The target is a bacterial STAS domain-containing protein: MSHIERKDGVVTMKPGVDIVASQCVGLKKEFLEIINSGEKKISIDLSETEMIDSSGIGLLISIRNSLANNGGGEIELIHLSDDLRQLFKVMRLDNHFTIR

The starting binder is an antibody Fv: VH: EVQLQESGPSLVKPSQTLSLTCSVTGDSKSSKSLSWIRKFPGNKLEYMGYIGSSGNTHYHPSLKSRISITRDTSKNQHYLQLSSVTTEDTATYYCANYTADYWGEGTLVTVSA VL: DIVLTQSPATLSVTPGDSVSLSCRASQSVDRDLHWYQQKSHESPRLLIKYVDERVSGIPSRFSGSGSGTDFTLSINSVETEDFGMYFCQQRKNRPYTFGGGTKLEIK

Here is the predicted structure of the unmutated complex.
Amino acid sequence: MSHIERKDGVVTMKPGVDIVASQCVGLKKEFLEIINSGEKKISIDLSETEMIDSSGIGLLISIRNSLANNGGGEIELIHLSDDLRQLFKVMRLDNHFTIR
Amino acid sequence: EVQLQESGPSLVKPSQTLSLTCSVTGDSKSSKSLSWIRKFPGNKLEYMGYIGSSGNTHYHPSLKSRISITRDTSKNQHYLQLSSVTTEDTATYYCANYTADYWGEGTLVTVSA
Amino acid sequence: DIVLTQSPATLSVTPGDSVSLSCRASQSVDRDLHWYQQKSHESPRLLIKYVDERVSGIPSRFSGSGSGTDFTLSINSVETEDFGMYFCQQRKNRPYTFGGGTKLEIK
């Protein structure tokens, strides 16, 4: 189960695992519960995530789209490793997420 | 709440293999990643290595030839093996999650002839 | 390896004093610098992550600052339960390393 913190109107969710195919079903459920509860600002803490595969990228895009469809803002990604920052830049995903 | 507990022998002879188990209990919010950290006499901490949620391991270079970190997810247990120990491996051994939000109680292992 | 040098090695203070503990890195660790407290006969406890992010449950008298190579842990009005060892840790580059610690003790 991921760690969830609510502070200053932002829900921070830490998956605590790599975001790969085997984890995506469970993670999708958790994110949709947050969105369906009416939260509009979501931050994803990637401090324990070393790898994100193609399924994981698809999940993050799906969640961003779900949040937008429910009137929310952009999804924020925090505490990325240098490797993940480079991955997002190379795949041009930095235009789809707020990366801090 | 998540609880970590180290277990294993408290005394090991030089040249033997030190084997420790970390048992994870309670509300598992976490990844399956786990770190091993040891504290030497004199209050020096060393990050020995970790096993990530996908099973990838990362070891301190000075230990790479002697260390093995593994896990059994069905038992919620992680294992540390350190081969060819010397008296300089005497330390308190801790398991902790990757970001070290929570730590085990630690177990003192003495390496003595 | 990134060496973290903590100073001073020992701080002797009276409860109510405010103190600053230094951690200096041999090369930039950006903001991947974390602070731990370890009291006698206890396991380490994470106080502050990523320079200045206080962990839930940590009193507001603890704060962190800095970036790159120079970092500070501040304790405003030290309380008796604060005495013990304080360590910084970097997780920018493998191997991850800890500083040598600062002992905070009663004067």

Numbering runs sequentially along each chain. Binder residues carry the label VH or VL, and unlabelled residues belong to the target. The site is largely made of loops and is rich in acids. CDR-H2 meets Val17, Asp18 and Glu50, CDR-H3 meets Lys14, Ser47 and Glu48, and the VL loops reach Ser47, Glu50, His79 and the helical Asp82.

All structures, and all verdicts on whether binding rises, falls or holds, come from computation rather than measurement. Each trial is compared with the parent sequence, the best design up to that point.

Problem 1. Is the variant with VH Ser53Tyr and VH Ser54Met predicted to bind the target more strongly?

Solution. No, it appears to bind more weakly. In CDR-H2 of the parent, VH Ser53 rests against Val17 and hydrogen-bonds to the Asp18 backbone, while VH Ser54 also bonds to Asp18. The variant cannot be placed reliably, so its contacts are unknown. Bulkier side chains may fit poorly where small hydroxyls approach the loop.

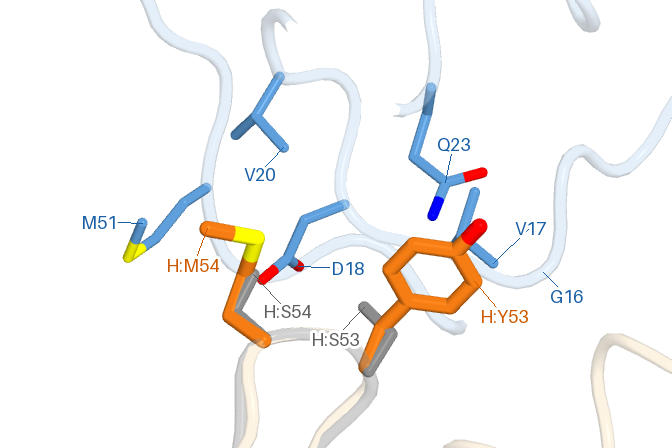
VH Ser53Tyr and VH Ser54Met are overlaid on the parent's pose near Val17 and Asp18, with old side chains gray, new ones orange and target residues blue. Only one of the repeated predictions is pictured each time, with dashes for its possible hydrogen bonds; the text goes by what most predictions agree on, which may be fewer bonds.

Problem 2. Determine whether predicted binding rises after VH Ser30Trp and VH Ser54Asn.

Solution. No, it falls. VH Ser30 in CDR-H1 only grazes Met1, and VH Ser54 bonds to Asp18. No dependable complex emerges. Asparagine can donate hydrogen bonds, so either its geometry or the bulk of tryptophan could be responsible.

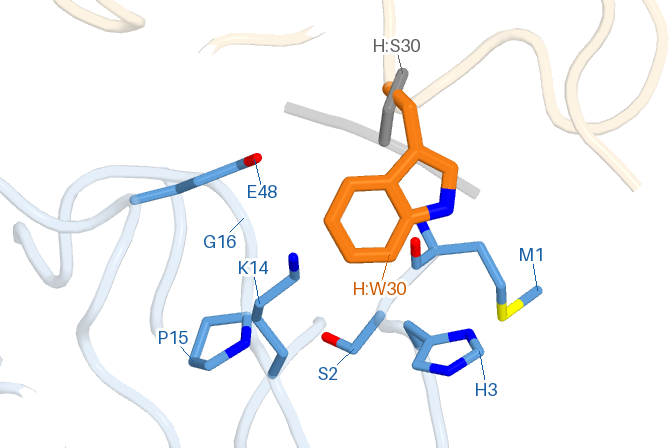
VH Ser30Trp is shown with Met1, Ser2, His3 and Lys14.

Problem 3. Describe briefly the predicted binding consequence of VH Lys29Val with VH Tyr98Leu.

Solution. Large improvement. VH Lys29 in CDR-H1 has no lasting contact, and valine brushes Met1. In CDR-H3, tyrosine lies against Ser47 and Glu48, whereas leucine keeps only Glu48. VH Tyr102 gains a hydrogen bond to His3. The smaller side chains may let the loops settle better, although these modest changes hardly explain the size of the gain. This variant becomes the parent sequence.

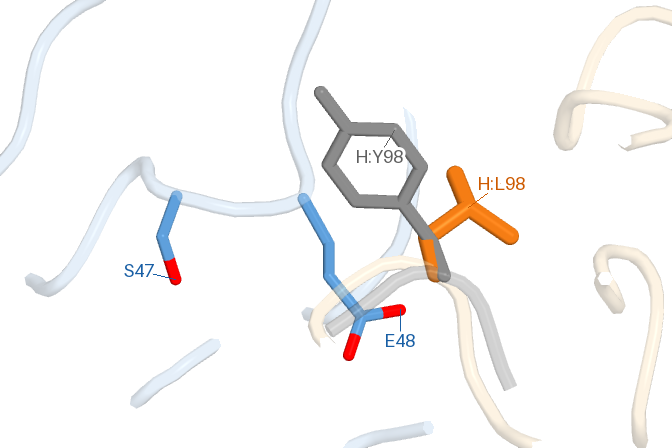
VH Tyr98Leu is shown beside Ser47 and Glu48.

Problem 4. If VH Asn97Leu and VL Glu53Tyr were made, would you expect a stronger or weaker binder?

Solution. Much weaker, by prediction. VH Asn97 in CDR-H3 hydrogen-bonds to Glu48, and VL Glu53 in CDR-L2 to His79. The variant's position is uncertain. Leucine has no polar group to offer Glu48, and tyrosine may not reproduce the bond to His79.

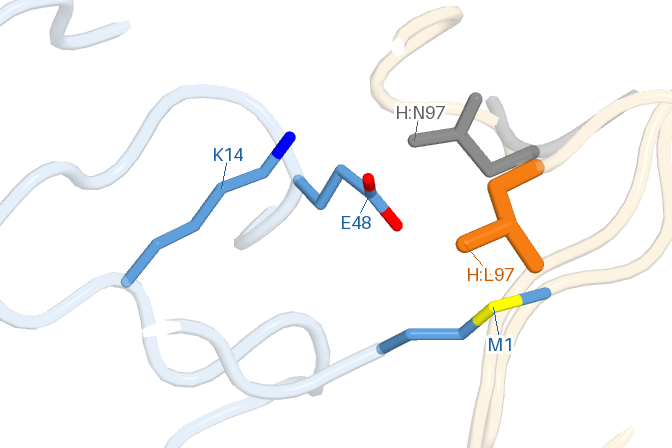
VH Asn97Leu is overlaid on the parent's pose near Met1, Lys14 and Glu48.

Problem 5. Do VH Ser54His and VL Tyr50Leu impair predicted binding?

Solution. Yes, severely. The substitutions replace the serine bonded to Asp18 and the CDR-L2 ring lying against His79, and no trustworthy arrangement is found. Methionine, asparagine and histidine at VH 54 are all larger than serine, which suggests limited room, though each comes with a second change.

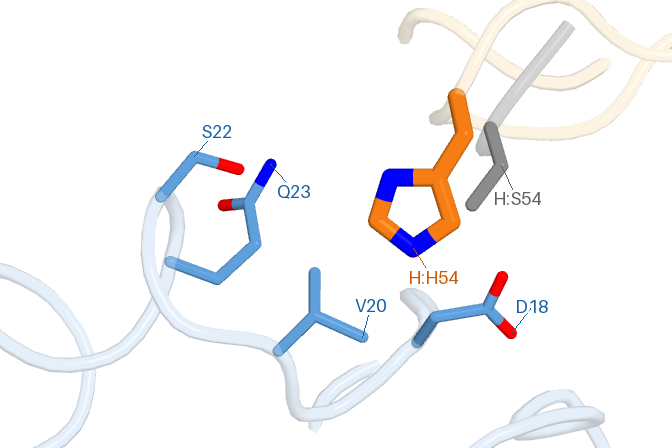
VH Ser54His is overlaid on the parent's pose near Asp18, Val20 and Gln23.

Problem 6. Is VH Leu34Gln with VL Tyr50Asn harmful or helpful to the modelled complex?

Solution. Very harmful. VH Leu34 in CDR-H1 has only fleeting contact with Met1, while VL Tyr50 rests on His79. The variant does not dock convincingly. Neither leucine nor asparagine at VL 50 offers a broad aromatic face, which may matter, and polar glutamine could also unsettle VH itself.

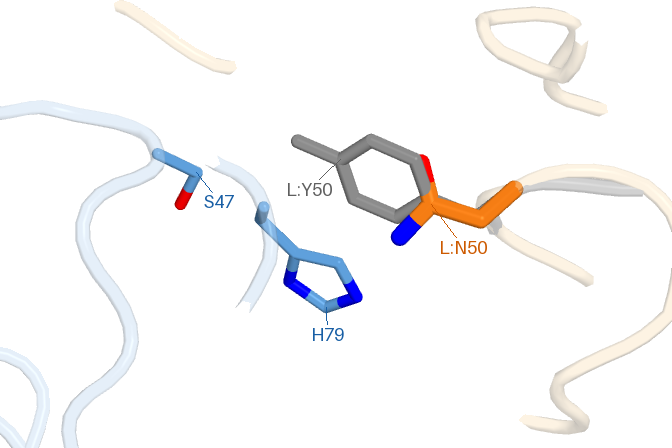
VL Tyr50Asn is overlaid on the parent's pose beside Ser47 and His79.

Problem 7. Is the variant with VH Asn97Asp and VL Arg94Ser predicted to bind more strongly?

Solution. No, it appears to bind far more weakly, and its placement is unresolved. Aspartate replaces the amide that bonds to Glu48 with a like charge, while serine removes the CDR-L3 salt bridge to Glu50. Both make the binder more negative, which probably suits this acidic surface poorly.

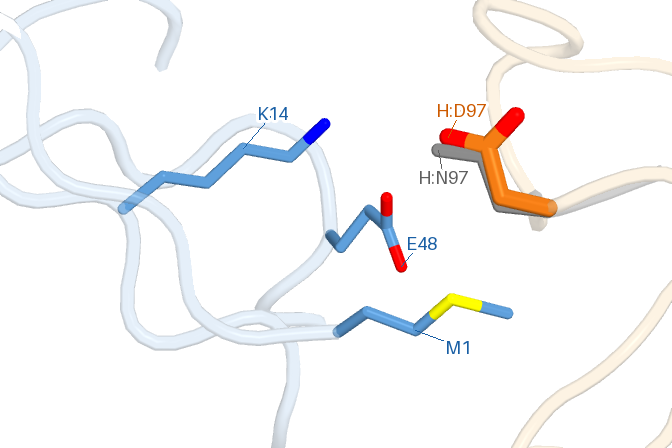
VH Asn97Asp is overlaid on the parent's pose near Met1, Lys14 and Glu48.

Problem 8. Determine whether predicted binding rises after VH Val29Lys and VH Thr99Ser.

Solution. No, it stays about level. The restored lysine lies against Met1 and Val17, bonds to Ser2 and forms a salt bridge with Glu30. In CDR-H3, serine keeps threonine's hydrogen bonds to Lys14 and Glu48 and adds a backbone bond to Glu48, but gives up packing on Ser47. VH Val2 loses Met1, and VH Tyr102 loses His3. Gains and losses may cancel, and the parent sequence is retained.

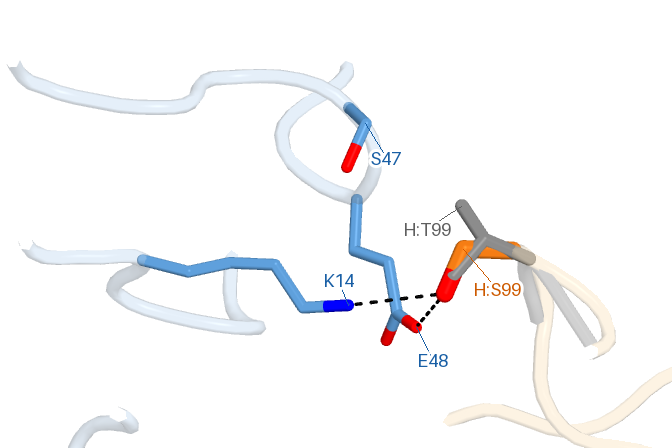
VH Thr99Ser is shown with Lys14, Ser47 and Glu48.

Problem 9. Describe the predicted binding consequence of VH Leu34Trp with VH Leu98Phe.

Solution. Decline. Tryptophan loses the faint Met1 contact, and phenylalanine lies against Glu50 instead of Glu48 as the binder shifts. VH Lys32 gains a salt bridge with Glu48, but VH Ser53 lets go of Val17 and the Asp18 backbone, and VL Lys49 approaches the like-charged Lys14. The added bulk plausibly displaces the binder.

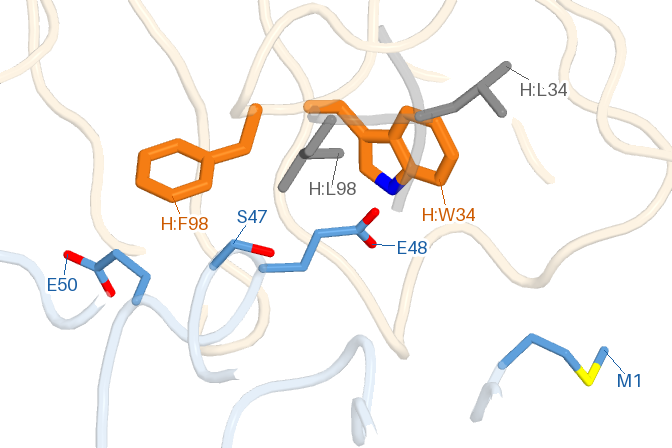
VH Leu98Phe and VH Leu34Trp are shown with Met1, Ser47, Glu48 and Glu50.

Problem 10. If VH Ala100Leu and VL Arg94Lys were made, would you expect a stronger or weaker binder?

Solution. Stronger, by prediction. Neither alanine nor leucine at VH 100 in CDR-H3 holds a steady target contact. At VL 94, arginine's salt bridge with Glu50 dwindles to a glancing contact from lysine, while VH Asn97 gains packing against Met1. The contacts do not readily explain the gain, but that bridge seems dispensable. Both substitutions enter the parent sequence.

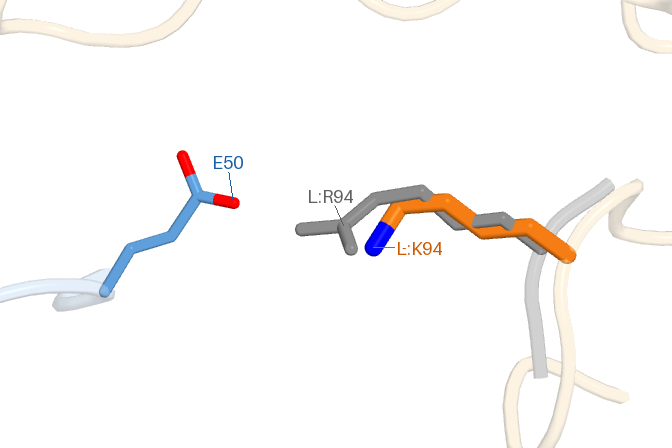
VL Arg94Lys is shown beside Glu50.

Problem 11. Do VH His58Tyr and VH Leu98Phe impair predicted binding?

Solution. Yes, greatly. VH His58 in CDR-H2 lightly contacts Glu50, and tyrosine does not engage the target. Phenylalanine covers Ser47 as well as Glu48, but the binder moves, VH Asn56 loses its bond to Glu50, and VH Val2 and VH Asn97 leave Met1. Both phenylalanine variants shift, hinting that a ring at VH 98 fits less well than leucine.

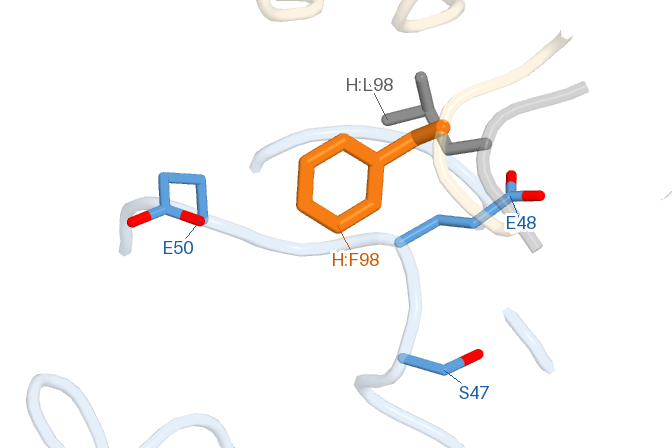
VH Leu98Phe is shown with Ser47, Glu48 and Glu50.

Problem 12. Is VH Asn56Gly with VL Lys49Phe harmful or helpful to the modelled complex?

Solution. Very harmful. VH Asn56 in CDR-H2 bonds to Glu50, and the framework residue VL Lys49 just reaches Asp45. The variant has no reliable placement. Glycine removes a donor and may loosen the loop, while phenylalanine removes a positive charge near an acid.

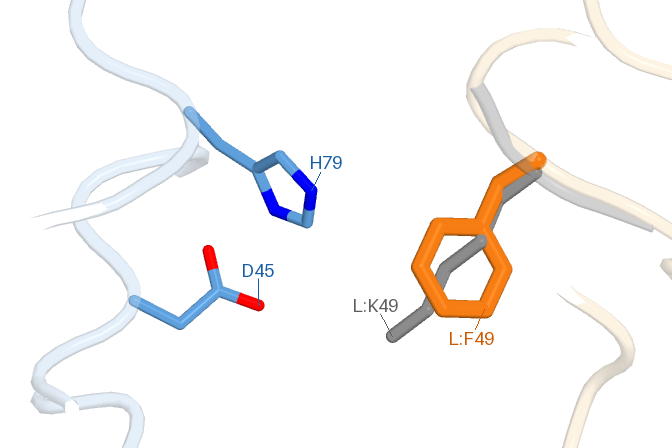
VL Lys49Phe is overlaid on the parent's pose near Asp45 and His79.

Problem 13. Is the variant with VH Lys32Leu and VH Asn97Lys predicted to bind more strongly?

Solution. No, it appears to bind far more weakly. Leucine in CDR-H1 loses a slight contact with Gln23. The new lysine makes a salt bridge with Glu48 in place of asparagine's hydrogen bond and Met1 packing. However, the binder shifts, breaking the bonds from VH Thr99 to Lys14 and VH Asn56 to Glu50. Taken with the leucine and aspartate variants, this suggests VH 97 needs a compact, neutral donor.

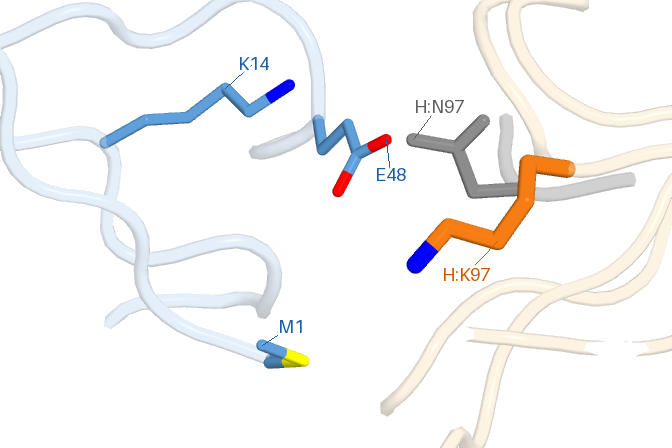
VH Asn97Lys is shown with Met1, Lys14 and Glu48.

Problem 14. Determine whether predicted binding rises after VH Gly52Ser and VH Thr99Ser.

Solution. Yes, it rises. In CDR-H2, glycine scarcely reaches Glu50, whereas serine hydrogen-bonds to it. VH His58 also bonds to Glu50, though VH Asn56 no longer does. VH Ser99 again keeps the bonds to Lys14 and Glu48 and adds a backbone bond. VH Ser54 gains a backbone bond to Asp18, and VL Tyr50 settles against Ser47. Small hydroxyls seem well suited to these carboxylates, though neither substitution is tested alone. Both join the parent sequence.

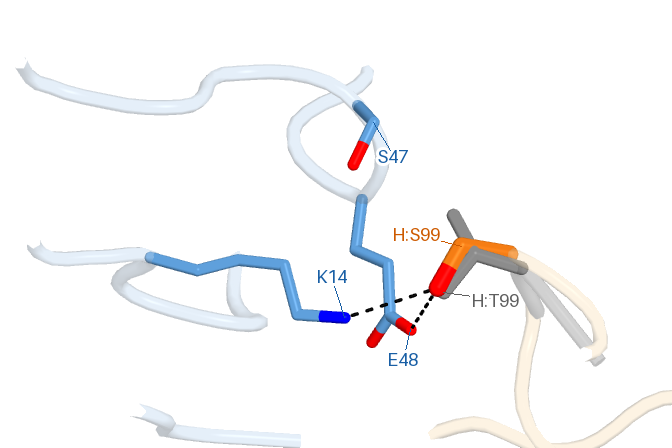
VH Thr99Ser is shown beside Lys14, Ser47 and Glu48.

Problem 15. Describe briefly the predicted binding consequence of VH Ser99Asp with VH Asp101Tyr.

Solution. Steep decline. VH Asp101 in CDR-H3 pairs with Lys14 despite lying near Glu48, and tyrosine there makes no stable contact. The new aspartate takes over the Lys14 bridge but presses a like charge against Glu48, where serine supplied hydrogen bonds. That exchange is probably costly, even though VL Lys94 gains a salt bridge with Glu50.

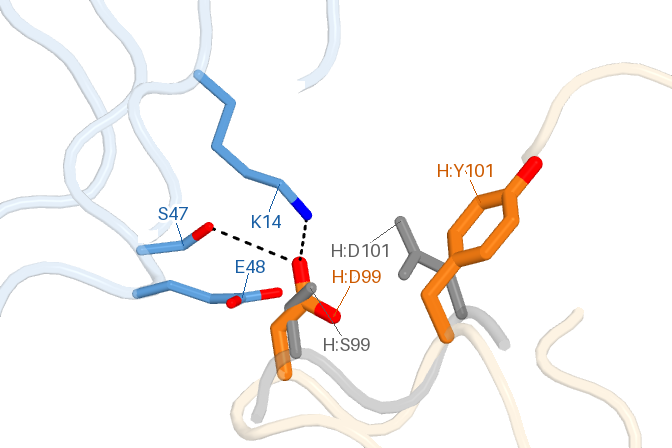
VH Ser99Asp and VH Asp101Tyr are shown with Lys14, Ser47 and Glu48.

Problem 16. If VH Tyr50Lys and VH Tyr102Ile were made, would you expect a stronger or weaker binder?

Solution. Much weaker, by prediction. Lysine in CDR-H2 swaps tyrosine's hydrogen bond to Glu50 for a salt bridge and packing, while isoleucine in CDR-H3 loses the contact with Met1. VH Ser52 releases Glu50, VH Asp101 releases Lys14, and VL Tyr50 leaves Ser47. The new ion pair apparently cannot repay these losses.

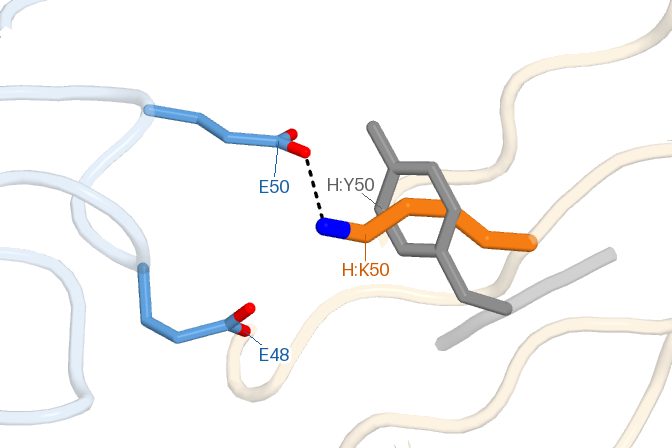
VH Tyr50Lys is shown with Glu48 and Glu50.

The best design comes from trial 14. It carries VH Lys29Val, VH Gly52Ser, VH Tyr98Leu, VH Thr99Ser, VH Ala100Leu and VL Arg94Lys, and is predicted to bind far better than the start, with a confidently modelled interface: VH: EVQLQESGPSLVKPSQTLSLTCSVTGDSVSSKSLSWIRKFPGNKLEYMGYISSSGNTHYHPSLKSRISITRDTSKNQHYLQLSSVTTEDTATYYCANLSLDYWGEGTLVTVSA VL: DIVLTQSPATLSVTPGDSVSLSCRASQSVDRDLHWYQQKSHESPRLLIKYVDERVSGIPSRFSGSGSGTDFTLSINSVETEDFGMYFCQQRKNKPYTFGGGTKLEIK

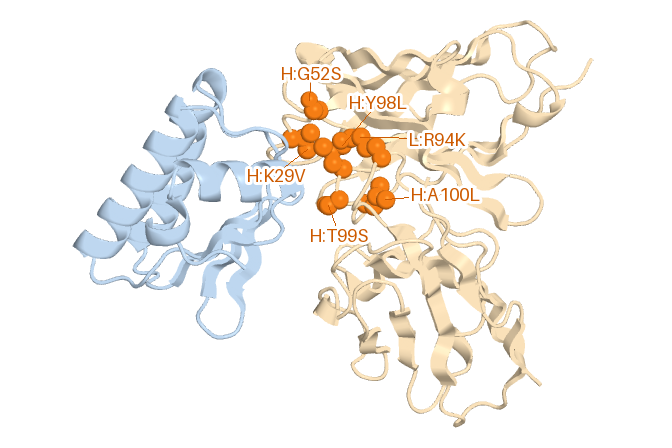
The final complex shows the target in pale blue, the binder in pale orange and side chains differing from the start as orange spheres.

The predictions favor mostly small, neutral hydrogen-bond donors against this target's acidic loops. VH Ser53 and VH Ser54 hold Asp18, while VH Tyr50, VH Ser52 and VH His58 surround Glu50. VH Asn97 and VH Ser99 bond to Glu48, with the aliphatic VH Leu98 alongside. Lys14 takes a hydroxyl from VH 99 and an acid from VH 101, and Asp82 pairs with VL Lys92. VL Tyr50 and VL Glu53 engage His79, and VH Val2 and VH Tyr102 give Met1 nonpolar contact.

Because substitutions come in pairs, individual preferences remain inferences. The predictions disfavor extra bulk at VH 53 and 54, phenylalanine at VH 98, loss of the VL 50 ring, and acids at VH 97 or 99. They also disfavor lysine at VH 50 or 97, where a new salt bridge comes with the loss of neighboring bonds.